# Recognition of a SnoaL-like protein by a minibinder

A binder that covers nonpolar side chains often covers polar groups too, and must make up for the water it strips from them. This site, on a SnoaL-like protein from Bacteroidota, posed that problem across strands, loops and helices, where aliphatic side chains lay among backbone groups, hydroxyls and a carboxylate. All structures and outcomes described here were predicted by computation, and none was checked by experiment.

Target sequence: MNQSAYKISSEREIENLIARYTHLLDKGDLAGVGALFAHGRIGSLGAYTDGADIESMLRSNLQIYSNGTPQTAHVTTNTTIHINEDDSSATAKSYLIIYQQDTERSFPLQAIMTGTYDDIFVRIDGKWQFKERSLSMGFAGDLSHHANPDGPSAKILNDNG

Starting minibinder, 63 residues: MERIKEISLERFIEYIGSDDPSAIASEMFQVKQYLLMVLGAKSATVELDDEKGIVRIRYEEAD

The binder's second helix lay between the target strands around Ile42 and Ala47 and the target helix running from Pro152 to Asn158. Its first strand and first helix met the target around Ile156 and Asp159. Each trial made one replacement in the baseline, the best design up to that point.

## Leu39 to Phe

Binder Leu39, in the second helix, only grazed target Leu143, Ala147 and Leu157. Its replacement by Phe was computed to be unfavorable and was dropped. The ring kept a marginal contact with Leu143, while binder Tyr34 lost its hydrogen bond to the backbone of target Asn148. The added bulk may have disturbed its neighbors without finding useful packing of its own.

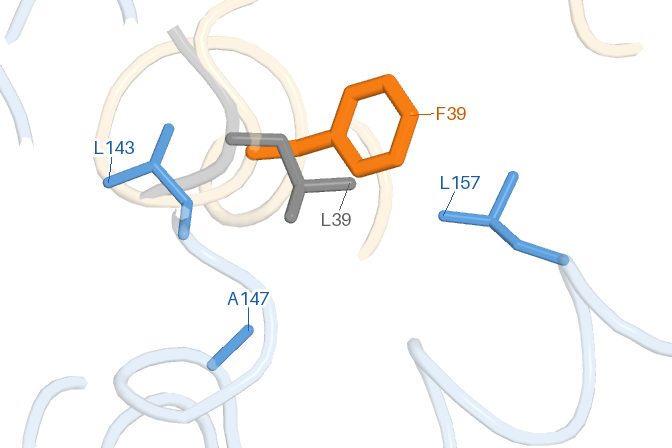
Leu39 to Phe, with the old side chain in gray, the new one in orange, and target Leu143, Ala147 and Leu157 in blue. Each close-up shows one of several predicted models, with close polar atoms joined by dashes; the text follows the consensus of the predictions, so the two can differ.

## Tyr34 to Gln

Besides bonding to target Asn148, binder Tyr34 rested against target Asn61, Ala147, Ser153, Ala154 and Leu157. With Gln in its place, computed binding went down, and Tyr stayed. Gln still touched Asn61 and Ser153 and hydrogen-bonded to the Ala154 backbone, but no longer engaged Ala147, Asn148 or Leu157. A flexible amide apparently could not cover the surface spanned by the phenol.

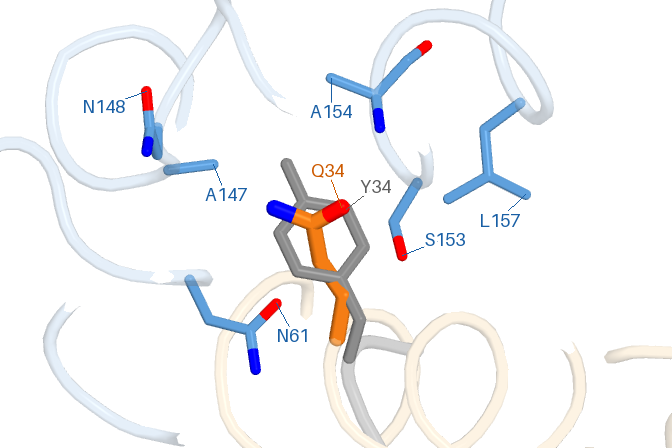
Tyr34 to Gln, with target Asn61, Ala147, Asn148, Ser153, Ala154 and Leu157.

## Arg11 to Phe

Arg11, in the binder's first helix, formed a salt bridge with target Asp159. The Phe variant came out far behind in the prediction and was discarded. It could not be placed reliably on the target, so its contacts were unknown. Loss of the charge pair was a plausible cause, since a phenyl ring offers a carboxylate little in exchange.

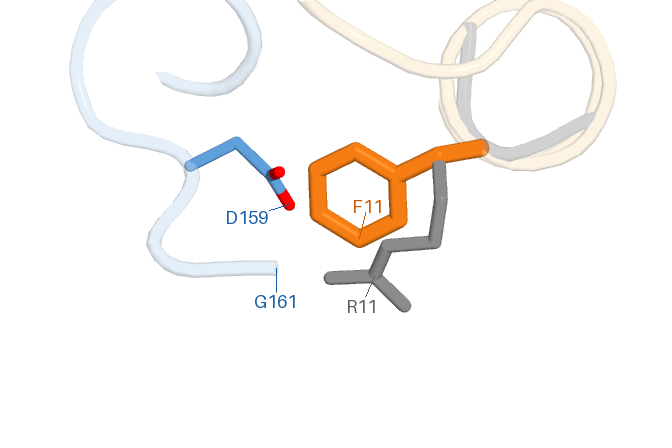
Arg11 to Phe, with the variant laid onto the earlier design's pose beside target Asp159 and Gly161.

## Ile57 to Glu

From the binder's third strand, Ile57 made nonpolar contact with target Leu157. Glu at this position was predicted to bind far worse, and the baseline stood. No dependable model of the complex emerged. A carboxylate is costly to desolvate beside a leucine, and it might also have unsettled the binder's own fold.

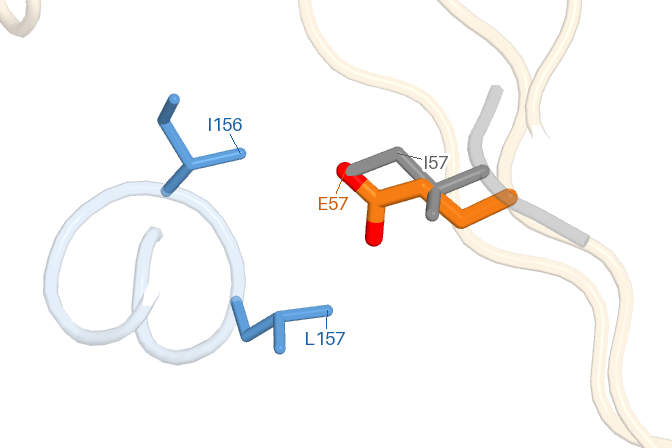
Ile57 to Glu, with target Ile156 and Leu157.

## Gln33 to Leu

Gln33, in the binder's second helix, lay against target Ala47 and hydrogen-bonded to target Thr49. Computed binding went up with Leu, and this variant became the baseline. Leu kept the Ala47 contact and gave up the hydrogen bond. Elsewhere, binder Glu27 gained target Pro152, while binder Met37 lost target Ser44 and Leu135. The polar bond had perhaps barely repaid the desolvation of Gln, whereas Leu is easily buried and well suited to a helix.

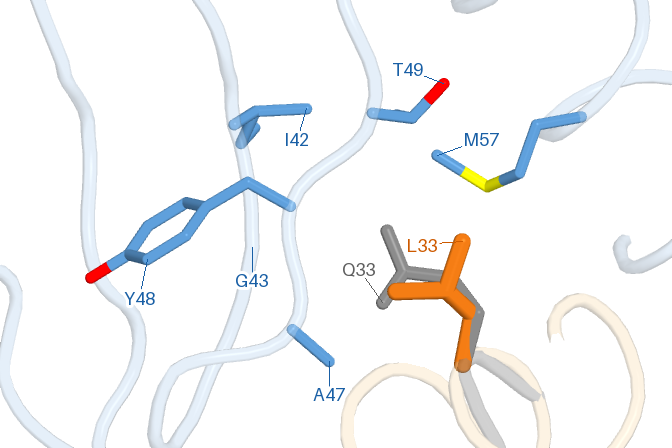
Gln33 to Leu, with target residues including Ala47, Tyr48 and Thr49.

## Lys32 to Met

The adjacent binder residue, Lys32, also leaned on target Ala47. Replacing it with Met was computed to be strongly unfavorable, so Lys was retained. The variant's position on the target was uncertain, and the earlier contact did not explain the loss, because Met can offer similar nonpolar packing.

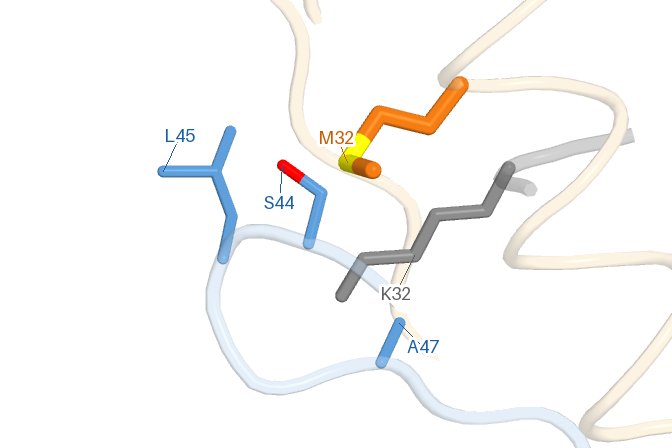
Lys32 to Met, with target Ser44, Leu45 and Ala47.

## Leu33 to Met

Binder Leu33, in contact with target Ala47, was next exchanged for Met. The variant was a poorer predicted binder, and Leu remained. Met also touched Ala47, and binder Met37 recovered target Ser44 and Leu135, but binder Glu27 lost target Pro152 and binder Asp63 lost its backbone bond to target Ala140. Nonpolar character alone seemed insufficient at position 33, where the more flexible Met may have cost more to immobilize.

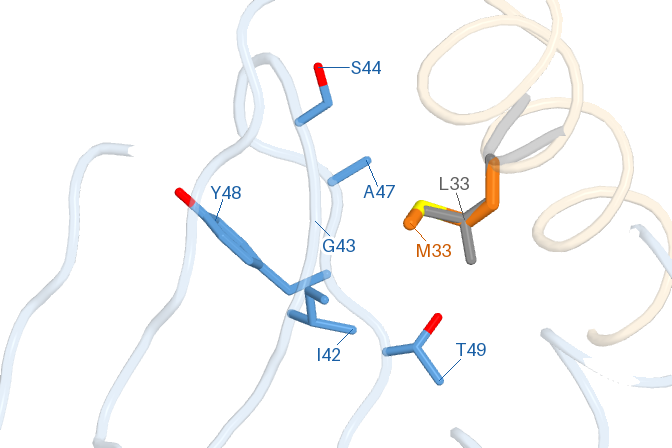
Leu33 to Met, with target residues including Ser44, Ala47, Tyr48 and Thr49.

## Asp63 to Met

Asp63, the binder's C-terminal residue, shared a backbone-to-backbone hydrogen bond with target Ala140. The Met variant came out ahead in the prediction and was carried forward together with Leu33. Met63 made no persistent contact with the target, so the interface contacts did not account for the gain. Removing a negative charge may have helped, but this remained conjecture.

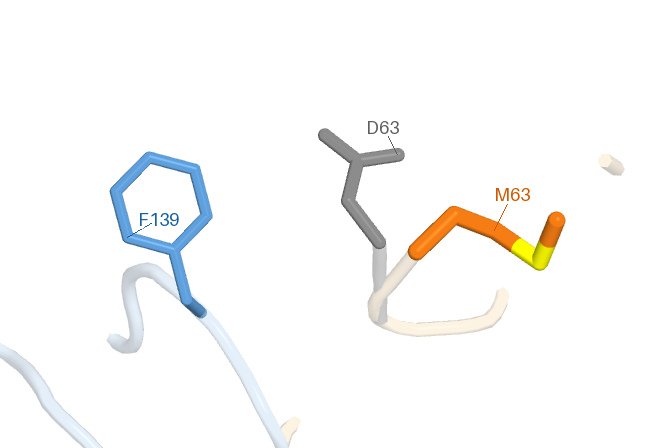
Asp63 to Met, with target Phe139.

## Ile7 to Tyr

In the binder's first strand, Ile7 sat against target Ile156 and Asp159. Computed binding went down sharply with Tyr, which was not kept. Tyr touched both residues and added hydrogen bonds to their backbones. However, binder Lys5 left Asp159 for the backbone of target Leu157, and binder Tyr34 lost its bond to target Asn148. Accommodating the ring probably cost more than the new bonds returned.

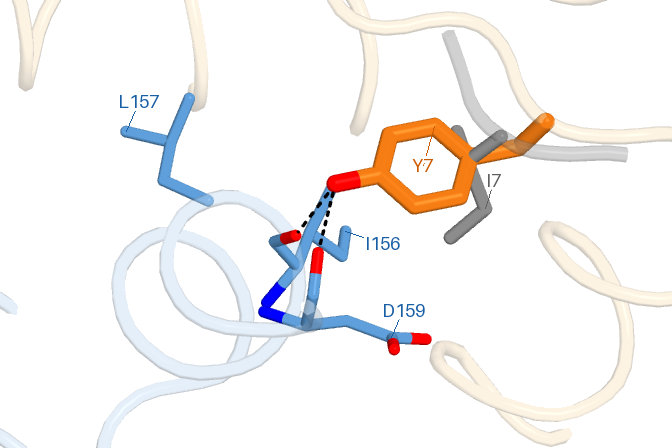
Ile7 to Tyr, with target Ile156, Leu157 and Asp159.

## Lys42 to Ile

Lys42, in the binder's second strand, just brushed target Leu45. The Ile variant was predicted to bind worse and was set aside. Ile made only glancing contact with target Leu45 and Met137. The replacement seemed to trade a readily solvated charge for nonpolar surface that the target scarcely covered.

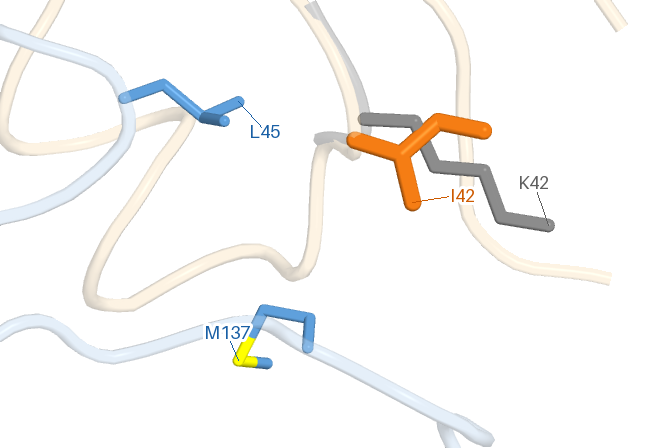
Lys42 to Ile, with target Leu45 and Met137.

## Phe29 to Asn

Phe29, in the binder's second helix, lay over the target strand at Ala47 and Tyr48. Its replacement by Asn was computed to be favorable, and Asn29 joined Leu33 and Met63 in the baseline. Asn hydrogen-bonded to the Tyr48 backbone, and binder Leu33 now reached Tyr48 as well. Binder Met37 regained target Leu135 while losing target Met57. A short amide likely suited the strand's available backbone, leaving the nonpolar packing to Leu33.

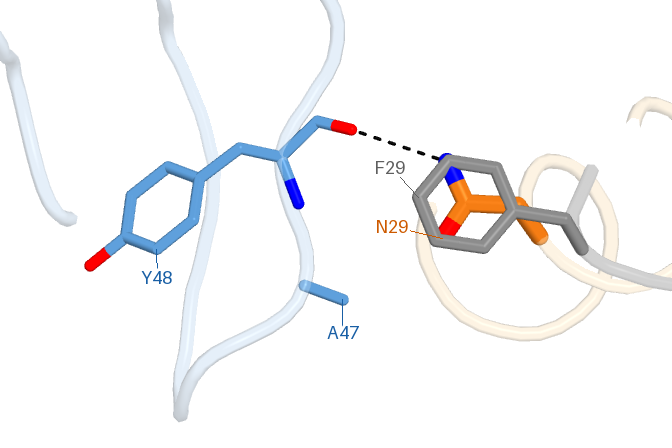
Phe29 to Asn, with target Ala47 and Tyr48.

## Met37 to His

Binder Met37 reached from the second helix to target Ile42, Gly43 and Leu135. His made the design a much poorer predicted binder, and Met was kept. The imidazole touched the same residues and even added a hydrogen bond to the Gly43 backbone. That bond probably could not compensate for placing a rigid, polar ring on a largely aliphatic patch.

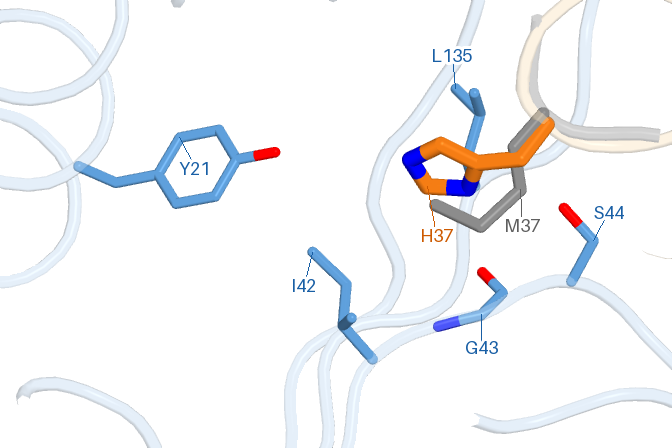
Met37 to His, with target Tyr21, Ile42, Gly43, Ser44 and Leu135.

## Tyr34 to Thr

Binder Tyr34 still bridged target Asn61, the loop at Ala147 and Asn148, and the helix bearing Ser153, Ala154 and Leu157. With Thr there, the design fell far behind in the prediction, leaving the baseline unchanged. Thr hydrogen-bonded to Asn61 and touched Ser153 but lost the other partners. As with Gln, a new polar bond did not appear to make up for the reach and area of the ring.

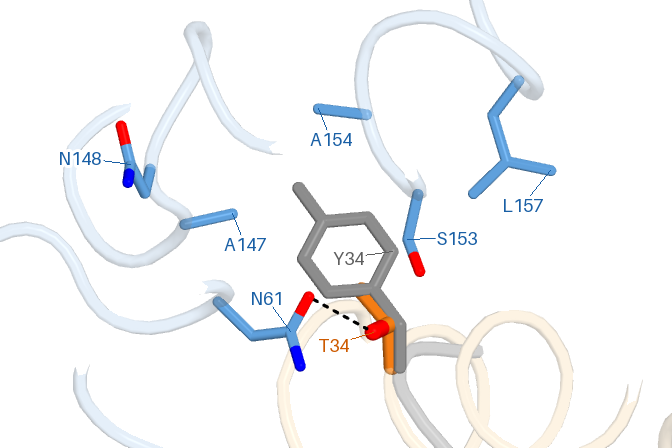
Tyr34 to Thr, with target Asn61, Ala147, Asn148, Ser153, Ala154 and Leu157.

## Gln30 to Phe

Gln30, in the binder's second helix, rested on target Met57. Phe was computed to be highly unfavorable and was not adopted. The ring contacted target Met57 and Asn61, but the binder shifted on the target. Binder Asn29 lost its bond to target Tyr48, and binder Leu33 and Glu27 parted from target Ala47 and Ile156, respectively. The local packing was apparently gained at the expense of the wider fit.

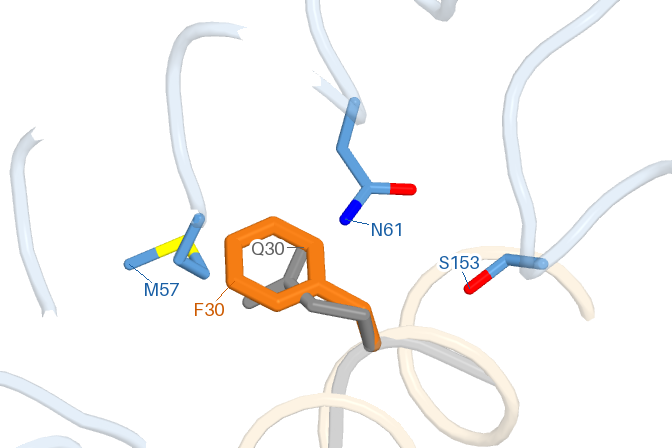
Gln30 to Phe, with the old binder laid onto the new pose beside target Met57, Asn61 and Ser153.

## Gln30 to Tyr

Binder Gln30, still against target Met57, was then replaced by Tyr. Computed binding was essentially unchanged, and the baseline kept Gln. Tyr lay against target Ser56 and Met57, and its backbone hydrogen-bonded to target Asn61, with no contacts lost elsewhere. Ring size alone was therefore unlikely to explain the Phe result. The polar tip shared by Gln and Tyr may have suited this position better.

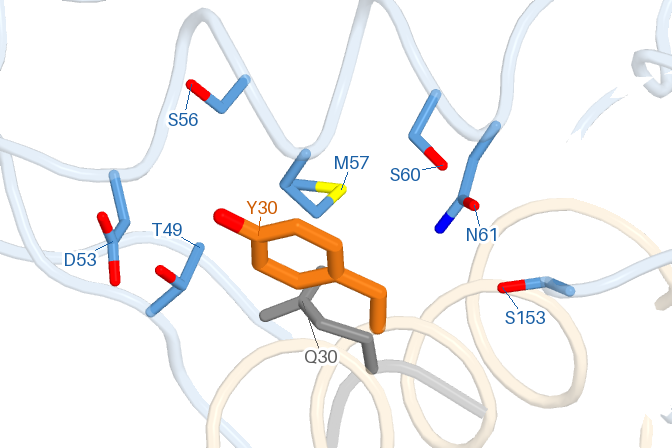
Gln30 to Tyr, with target residues including Ser56, Met57 and Asn61.

## Leu35 to Val

Leu35, also in the binder's second helix, packed against target Leu157. The Val variant was predicted to bind worse, so Leu stayed. Val still touched Leu157, but binder Val31 no longer did, and binder Glu27 lost its bond to the backbone of target Ser153. The shorter, β-branched side chain, which is less suited to a helix, may have loosened this face.

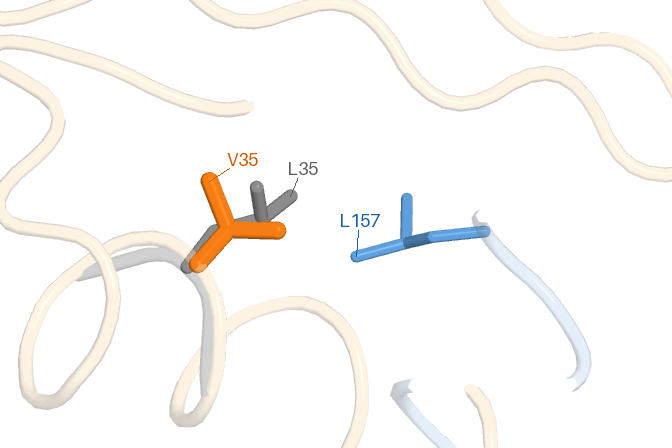
Leu35 to Val, with target Leu157.

## The design with Asn29, Leu33 and Met63

The best design carried Gln33 to Leu, Asp63 to Met and Phe29 to Asn. It was predicted to bind far better than the starting minibinder, and its interface was modelled with confidence.

Final sequence: MERIKEISLERFIEYIGSDDPSAIASEMNQVKLYLLMVLGAKSATVELDDEKGIVRIRYEEAM

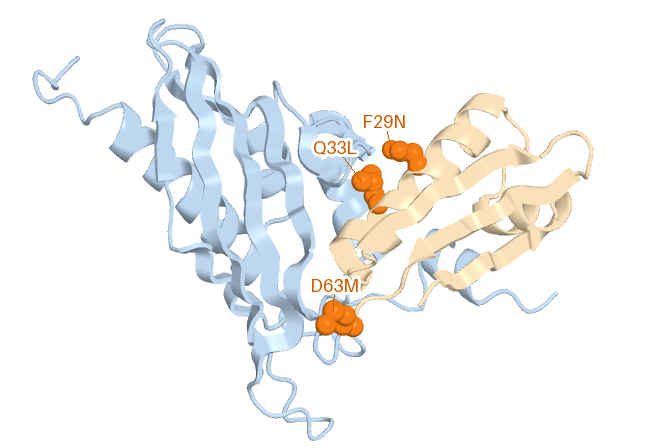
The whole final complex, with the target in pale blue, the binder in pale orange, and side chains that differ from the start as orange spheres.

## What the target asked of a binder

Around target Ile156 and Leu157, the predictions favored aliphatic side chains of the appropriate shape: Ile at binder positions 7 and 57, and Leu at 35. They also favored Tyr34, whose ring and hydrogen bond linked several target segments, and Arg11 as the counterion to target Asp159. Binder Lys5, Phe12, Tyr15, Glu27, Val31, Leu36 and Val38 also lined the modelled interface but were never varied.

Along the target strands, the predictions favored a short amide at binder position 29 to meet the backbone of target Tyr48, Leu over Gln or Met at 33, and flexible, nonpolar Met at 37. Position 30 accepted Gln or Tyr. Lys was preferred to the nonpolar alternatives tried at 32 and 42, and Met to Asp at 63, although the contacts said little about why.

The predictions disfavored a charge beside target Leu157, aromatic bulk at binder positions 7 and 39, Phe at 11 or 30, and smaller polar residues at 34. An added hydrogen bond was no guarantee of higher computed binding. It accompanied a gain where a neighbor took over the packing, and losses where it came with less coverage, displaced neighbors or a polar ring on a nonpolar patch.